Mutations in a minibinder modelled against a DUF4160 domain-containing protein

An isoleucine projects from a helix at the heart of the binding site on the target, a DUF4160 domain-containing protein from Pseudomonadota. The site combines this helix, which also carries acidic residues, with a neighbouring strand. Nothing was measured in a laboratory: every structure and every effect on binding was computed.

Target sequence: MHKNLSIPTIHRFANMTIRVNVPDHRPPHVHVVMSDLRDAFVDLATLAMTSRTLRASDITDALIWIEANRAYATQIFTECNP

Starting binder, 77 residues: SLKEVIKIALLFIKVGVNNFGISEEDAKKAIEKVKNPGVSAREIYNIVYDLLEKYGLTKDFGIPLKAFKELVEREEQ

The two are predicted to dock like this:
Amino acid sequence: MHKNLSIPTIHRFANMTIRVNVPDHRPPHVHVVMSDLRDAFVDLATLAMTSRTLRASDITDALIWIEANRAYATQIFTECNP
Amino acid sequence: SLKEVIKIALLFIKVGVNNFGISEEDAKKAIEKVKNPGVSAREIYNIVYDLLEKYGLTKDFGIPLKAFKELVEREEQ
């Protein structure tokens, strides 16, 4: 058996996913990707989102999940992007 | 449980500060009320709802807010 380590999805909603890209640059962050491929970056230190195409209201569920799971998301980012 | 209601209330308030423009002063006041001993699950929901309404955010939190209300209603049973 082999492991797939491409782009771990750390959580799924009906219309969006939360991902840790590998490789990726510091500071620690996650990506929220919509089913239509619009995306946002969420900083794991500040939990603030930035996006060219999305507003915070588009991803409120993801922002709540990330707030609740910041330590887990940071652990995954750090493990994948040493 | 009431601990879950408190946890979720604090998450909503923190997201509101970090991404939706809720002031830190208003957030601190809401957190103090949520953590006040003897506060009910319904009162906690109302504190969060009133804060979101003050900033015009009840629609922006729509689906998660509905889920939170359902949790609070289960806790009242």
């Amino acid at each position: 058996m082999h492991k797939n380590l491409s782009i771990p999805t750390i959580h799924r909603f009906a219309n969006m996913t939360i991902r840790v890209n590998v490789p990726d640059h510091r500071p620690p962050h996650v990506h929220v990707v919509m089913s239509d491929l619009r995306d946002a970056f969420v900083d794991l230190a500040t939990l603030a989102m930035t996006s060219r195409t999305l507003r915070a209201s588009d991803i409120t569920d993801a922002l709540i999940w990330i707030e609740a799971n910041r330590a887990y998301a940071t652990q995954i980012f750090t493990e994948c992007n040493p | 449980s009431l601990k879950e209601v408190i946890k979720i209330a604090l998450l909503f308030i923190k997201v509101g500060v970090n991404n939706f423009g809720i002031s830190e002063e208003d957030a601190k006041k809401a957190i103090e009320k949520v953590k006040n001993p003897g506060v009910s699950a319904r009162e906690i929901y109302n504190i969060v709802y009133d804060l979101l309404e003050k900033y015009g955010l009840t629609k922006d939190f729509g689906i998660p807010l509905k889920a939170f209300k359902e949790l609070v209603e289960r806790e009242e049973q």

The binder faced the site with helix 1, which included residues 7 to 20, and helix 4, which included residues 60 to 64. Each mutant was built on the best design so far, initially the starting binder, and compared with it.

The first mutant, Phe61→Trp + Pro64→Phe, altered two helix 4 residues that lay against target Ile64, with Phe61 also touching target Thr60 and Pro64 touching target Asp61. The pair conferred greatly diminished predicted binding. No reliable complex emerged. Both replacements were larger and may have crowded the target helix, although their effects could not be separated.

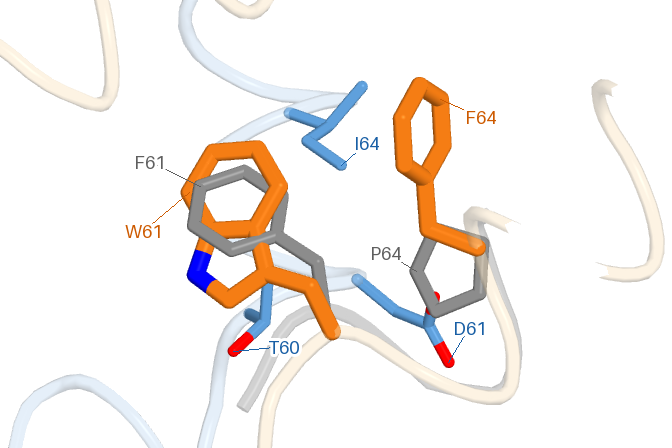
Pro64→Phe + Phe61→Trp laid onto the earlier pose near target Thr60, Asp61 and Ile64, with old side chains gray, new ones orange and target residues blue. In every panel, a dashed line is a polar contact in that particular model; the text follows the consensus of the predictions, so the two can differ.

In Asn18→Ile + Pro64→Arg, the asparagine had touched target Leu47 and hydrogen-bonded to target Glu67, while the proline had rested on target Asp61 and Ile64. The modelled complex was likely far looser. Ile18 met target Leu47 and Ala48 but could not form the hydrogen bond. Arg64 kept the proline's partners and added a salt bridge to Asp61, and binder Lys14 formed one with Glu67 while approaching the like-charged target Arg70. New salt bridges were evidently no guarantee of improvement.

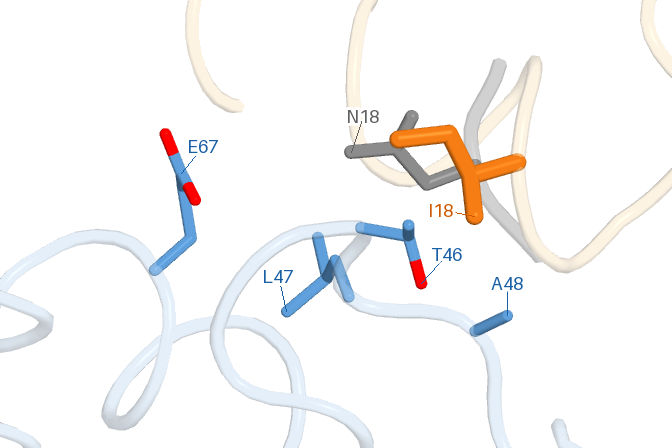
Asn18→Ile beside target Thr46, Leu47, Ala48 and Glu67.

Val15→Met replaced a helix 1 residue nestled among target Leu63, Ile64 and Glu67. It was expected to weaken binding greatly. The binder adopted another pose, with Met15 against target Ile64 and Ala68. The long, unbranched side chain may have fitted poorly where compact valine had sat.

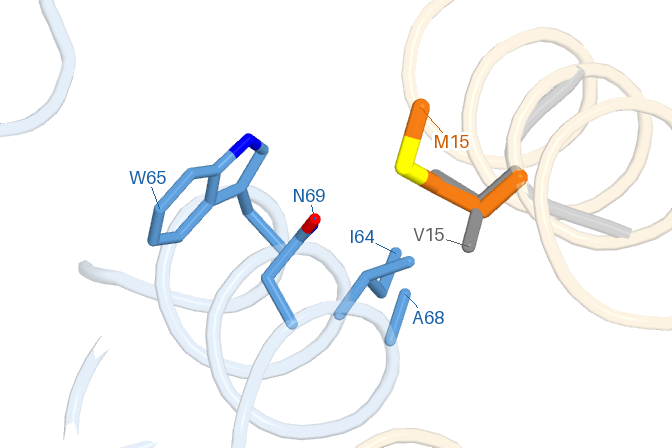
Val15→Met, with the old binder laid onto the new pose, near target Ile64, Trp65, Ala68 and Asn69.

Lys14→Gln removed a positive side chain that lay against target Glu67. It made the design a much poorer predicted binder. The pose changed, and Gln14 found no stable partner, suggesting that the lysine's charge or reach had helped to position helix 1.

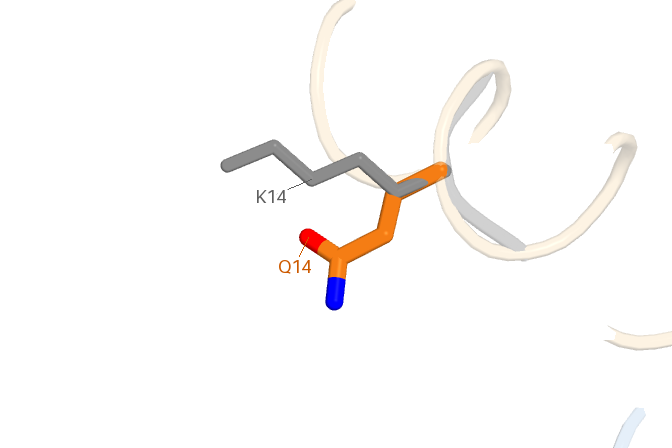
Lys14→Gln, with the old binder laid onto the new pose and no target residue near enough to draw.

Lys14→Met + Ile63→Glu changed the same lysine beside target Glu67 and a helix 4 residue that only grazed target Asp61. Together the mutations greatly loosened modelled binding. The binder could not be placed with confidence. Losing a positive charge and gaining a negative one plausibly suited this acidic helix badly.

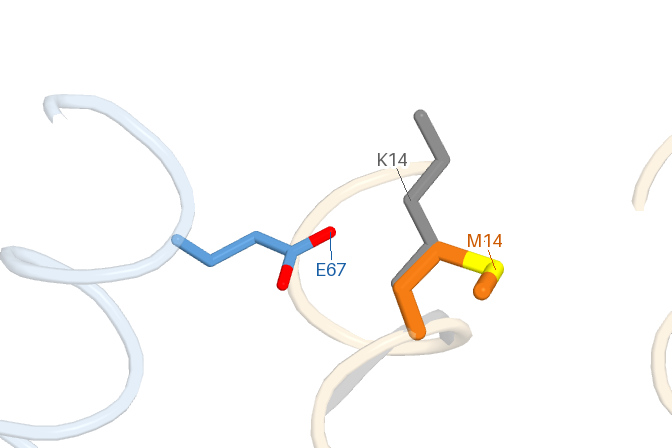
Lys14→Met beside target Glu67.

Ile47→Val shortened a residue in binder helix 3 that had no persistent contact with the target. The predicted outcome was a large loss of binding. Val47 also stayed clear of the target, yet binder Val15 lost its contact with target Glu67, and binder Asn18 and Asn19 lost hydrogen bonds to target Glu67 and the Met49 backbone, respectively. How the mutation acted from a distance was unclear.

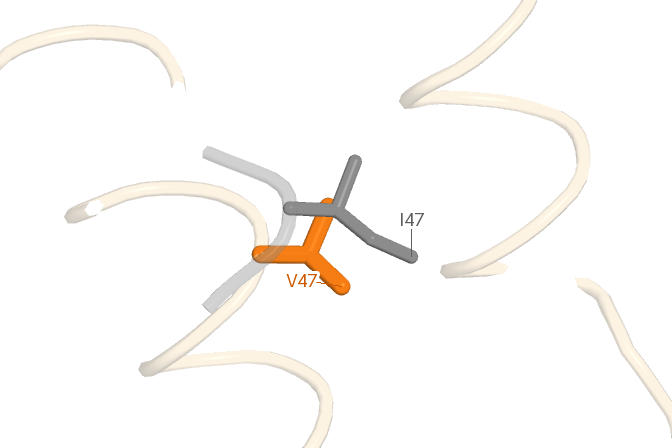
Ile47→Val, with no target residue near enough to draw.

In Phe12→Tyr + Asp60→Phe, the phenylalanine had covered target Ile64, and the aspartate had touched target Ser57 while its backbone hydrogen-bonded to target Thr60. The mutations conferred sharply diminished computed binding. No dependable pose was found. Either the added hydroxyl beside a nonpolar residue or the new ring at position 60 could have been responsible.

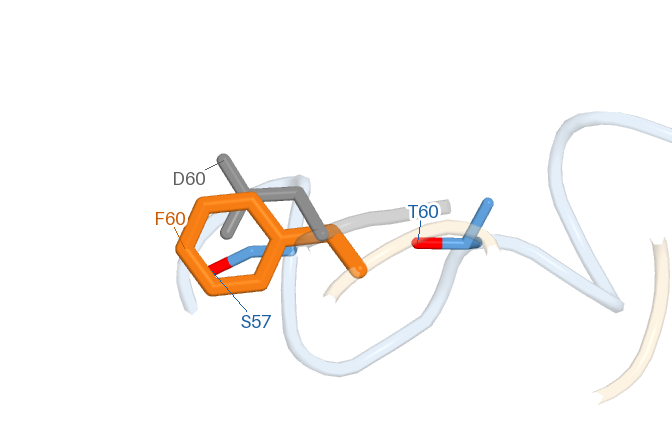
Asp60→Phe beside target Ser57 and Thr60.

Phe20→Trp + Phe61→Ser altered two binder rings, the first lying across target Ala56, Ser57, Thr60 and Leu63, the second against target Thr60 and Ile64. The predicted complex was likely much looser. Its arrangement remained uncertain. Tryptophan may have been too large for its place, or serine too small and polar to cover Ile64.

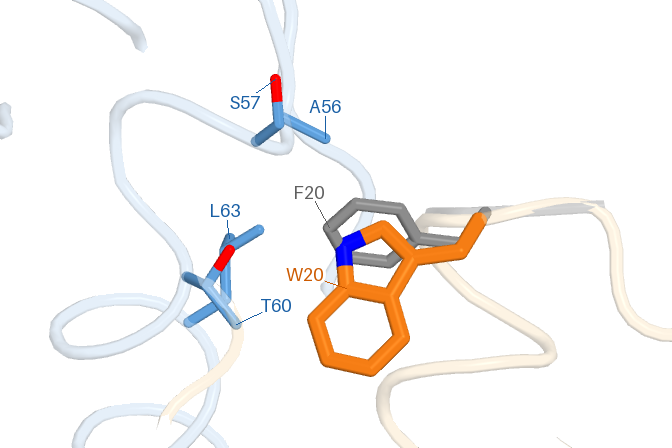
Phe20→Trp laid onto the earlier pose near target Ala56, Ser57, Thr60 and Leu63.

Leu11→Arg + Asn18→Lys replaced a leucine touching target Glu67 and Ala68 and the asparagine touching target Leu47 and Glu67. The pair was expected to weaken binding severely. The binder shifted, Arg11 only brushed target Ile64, and Lys18 made no lasting contact. Despite the nearby glutamate, long charged side chains seemed ill suited to one or both positions.

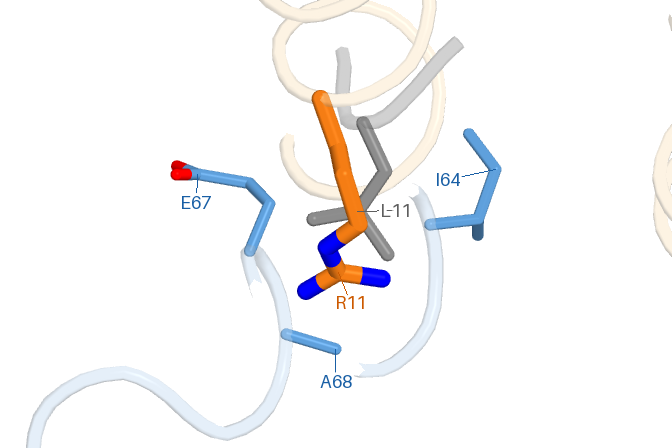
Leu11→Arg near target Ile64, Glu67 and Ala68.

Pro64→Asp changed only the helix 4 proline resting on target Asp61 and Ile64. It made the design a far poorer binder in the prediction. No credible pose resulted, perhaps because a carboxylate would be repelled by the target aspartate and poorly solvated against the isoleucine.

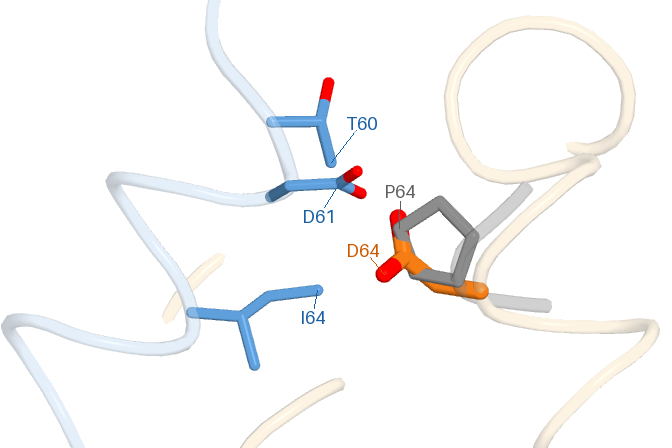
Pro64→Asp near target Thr60, Asp61 and Ile64.

Phe20→Tyr + Asp60→Tyr altered two binder residues that both met target Ser57 and Thr60, with Phe20 also reaching Ala56 and Leu63. The mutations strongly loosened predicted binding. In a different pose, Tyr20 lay on target Ala68 and Tyr60 skimmed target Glu67. The original site may have lacked room for one or both tyrosines.

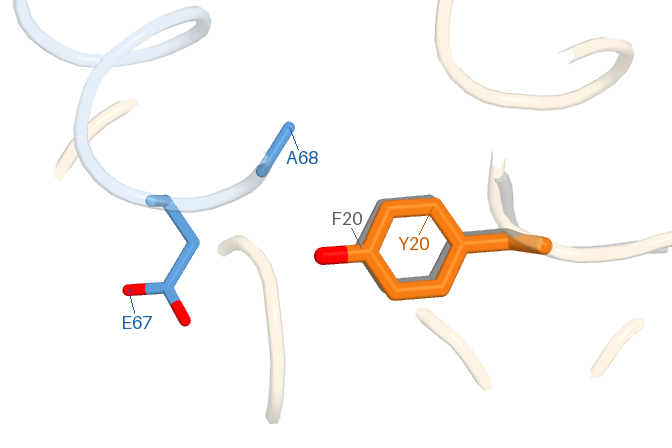
Phe20→Tyr, with the old binder laid onto the new pose, near target Glu67 and Ala68.

Leu11→Ala + Phe12→Ile trimmed adjacent helix 1 residues, which had touched target Glu67 and Ala68, and target Ile64, respectively. The computed outcome was a gain in binding, and this mutant became the best design so far. Both positions kept their partners. Binder Lys7 reached target Ala68, Lys14 formed a salt bridge with target Glu67, and Pro64 gained target Thr60. Binder Val15 and Asn18 lost their contacts with Glu67, and Asn19 its hydrogen bond to target Met49. Smaller side chains may have let the helices settle together better, but neither mutation was tested alone.

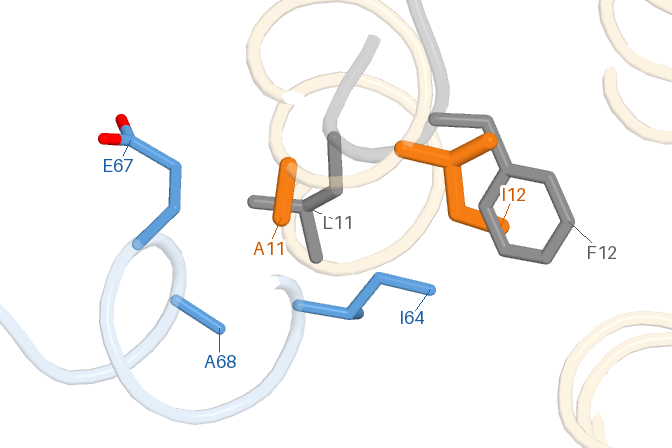
Leu11→Ala + Phe12→Ile against target Ile64, Glu67 and Ala68.

Ile47→Val + Ile63→Ser changed the helix 3 residue away from the interface and the helix 4 residue at the edge of target Asp61. The pair conferred improved predicted binding and was carried forward. Ser63 hydrogen-bonded to Asp61, while Val47 still had no steady partner. The new bond was a plausible cause, since Ile47→Val alone had fared badly, but that comparison involved a different background and did not isolate the serine.

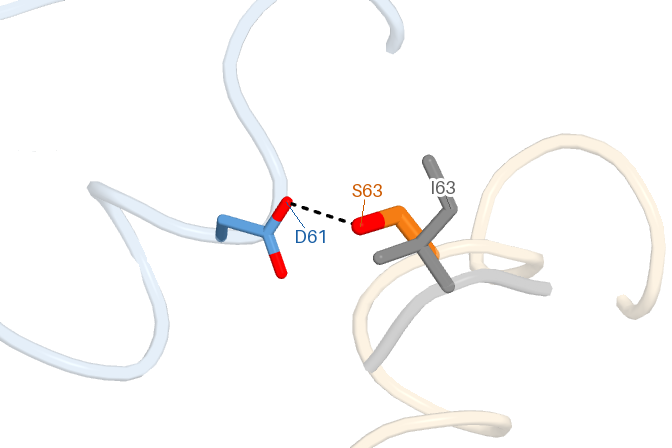
Ile63→Ser beside target Asp61.

Asn18→Val replaced a residue that by now touched only target Leu47. The modelled complex was likely tighter, and the mutation was retained. Val18 covered target Leu47 and Ala48, binder Lys14 also reached Leu47, and binder Asn19 regained its hydrogen bond to the target Met49 backbone. A nonpolar side chain probably suited this strand surface. The similar Ile18 had fared badly, but alongside Pro64→Arg and when Asn18 still had a hydrogen bond to lose.

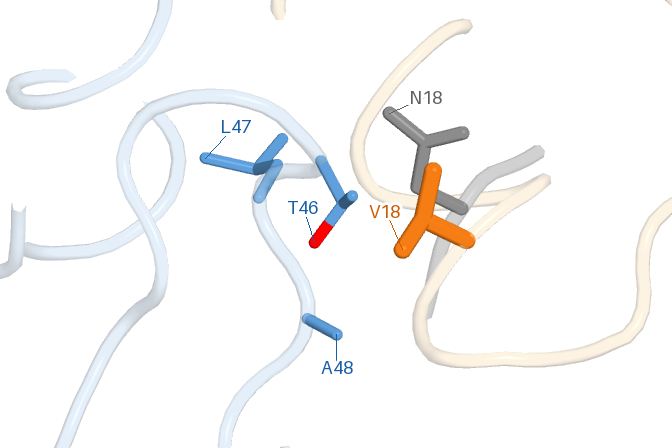
Asn18→Val beside target Thr46, Leu47 and Ala48.

In Lys7→Trp + Val15→Ile, the lysine had touched target Ala68 and hydrogen-bonded to its backbone, and the valine had sat among target Leu47, Leu63 and Ile64. The pair was expected to leave binding about unchanged and was not kept. Trp7 reproduced both interactions, and Ile15 added target Glu67 to the valine's partners. Unlike methionine, isoleucine preserved valine's branching, which may explain its apparent tolerance.

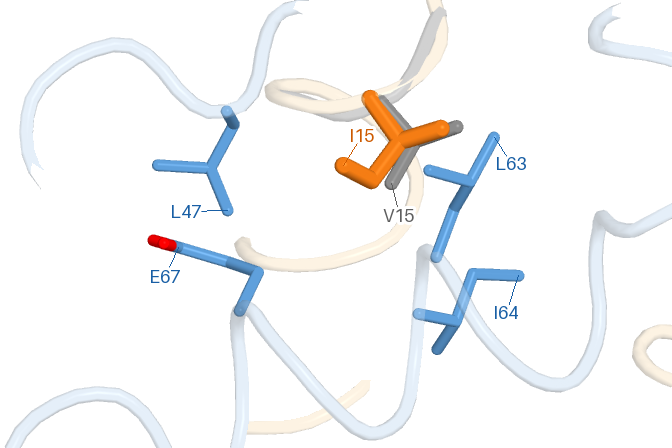
Val15→Ile among target Leu47, Leu63, Ile64 and Glu67.

Lys7→Arg changed only the lysine in contact with target Ala68. It gave a roughly equivalent predicted binder, so the lysine stayed. Arg7 kept the backbone hydrogen bond without the packing, and binder Lys14 came near the positive target Arg70. Lysine, tryptophan and arginine can all donate a hydrogen bond, which perhaps mattered more here than shape.

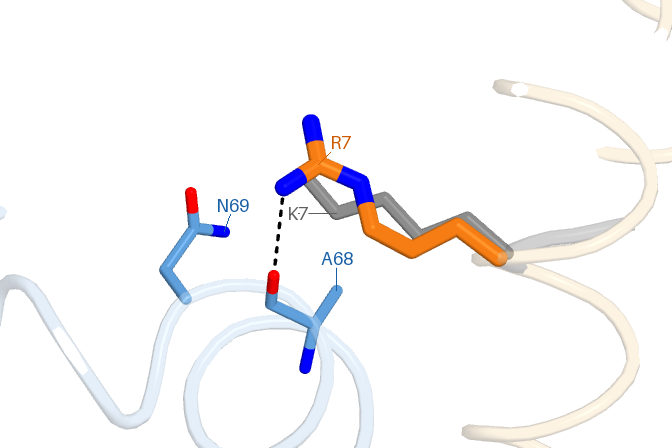
Lys7→Arg beside target Ala68 and Asn69.

Asn19→Val + Ser63→Tyr replaced two hydrogen-bonding residues: Asn19 had bonded to the backbone of target Leu47 and Met49 while touching target Leu63, and Ser63 to target Asp61. The mutations loosened computed binding and were discarded. Val19 merely rested on Leu47 and Leu63, Tyr63 hardly reached Asp61, and binder Lys14, Val18 and Phe20 each lost a contact. The missing hydrogen bonds probably contributed, though the share of each mutation was unknown.

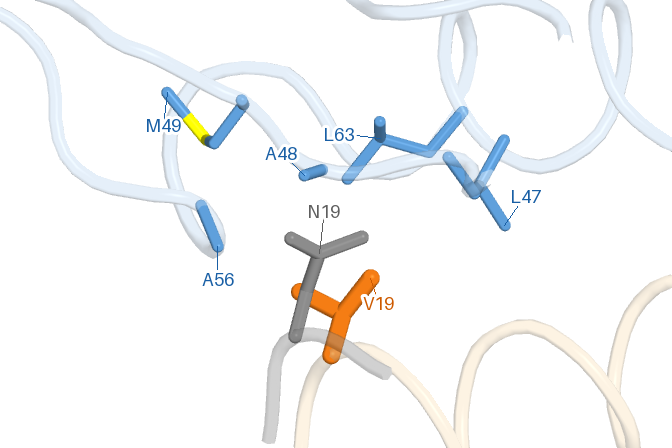
Asn19→Val near target Leu47, Ala48, Met49, Ala56 and Leu63.

Pro64→Leu replaced the proline, now seated against target Thr60, Asp61 and Ile64. The predicted outcome was a loss of binding, and proline was kept. Leu64 touched only Ile64. Binder Phe20 lost target Thr60, Phe61 lost target Ile64, and Ser63 lost its hydrogen bond. As every mutant lacking this proline fared worse, its compact, rigid ring probably helped seat helix 4.

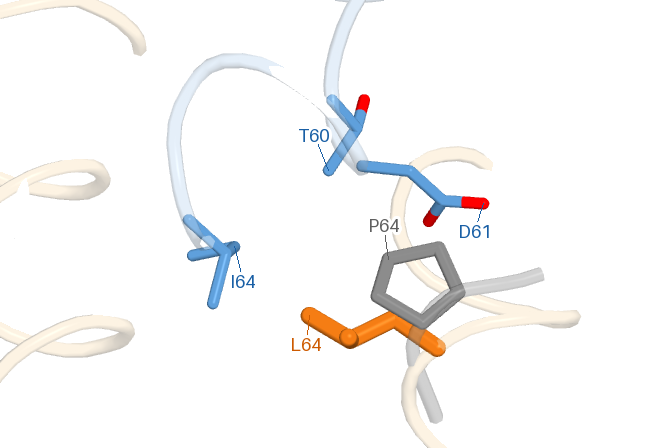
Pro64→Leu near target Thr60, Asp61 and Ile64.

The best design overall carried Leu11→Ala + Phe12→Ile + Asn18→Val + Ile47→Val + Ile63→Ser. It had a confidently modelled interface and far better predicted binding than the starting binder.

Final sequence: SLKEVIKIALAIIKVGVVNFGISEEDAKKAIEKVKNPGVSAREIYNVVYDLLEKYGLTKDFGSPLKAFKELVEREEQ

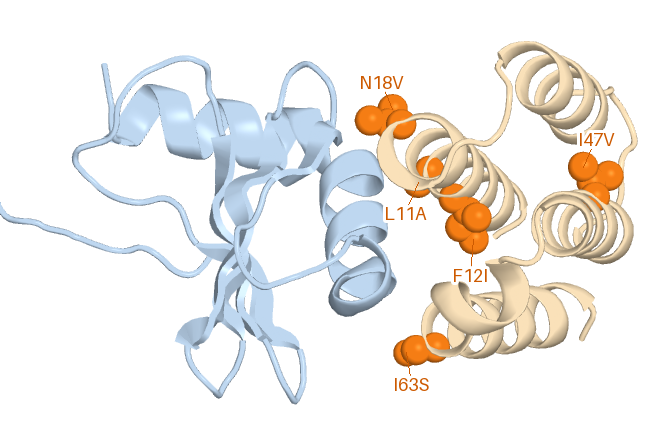
The final complex, with the target pale blue, the binder pale orange and side chains differing from the start shown as orange spheres.

The predictions favored nonpolar cover for target Ile64, supplied by binder Ile12, Val15, Phe61 and Pro64, with Phe20 lying across target Ala56, Ser57 and Thr60. They favored small side chains along helix 1: alanine at 11, introduced together with Ile12, a short branched residue at 15, and valine at 18 against the target strand. Around this core they favored polar partners: Asn19 for the strand backbone, Lys14 beside target Glu67, Ser63 beside target Asp61, and Asp60, whose backbone bonded to target Thr60. Position 7 accepted several hydrogen-bond donors, and the value of Val47 remained uncertain.

The predictions disfavored replacing binder Pro64, removing the charge of Lys14 and placing methionine at 15. On the weaker evidence of double mutants, they also disfavored larger rings at binder positions 12, 20, 60 and 61, long positive side chains at 11 and 18, glutamate at 63, and giving up the hydrogen bonds at 19 and 63.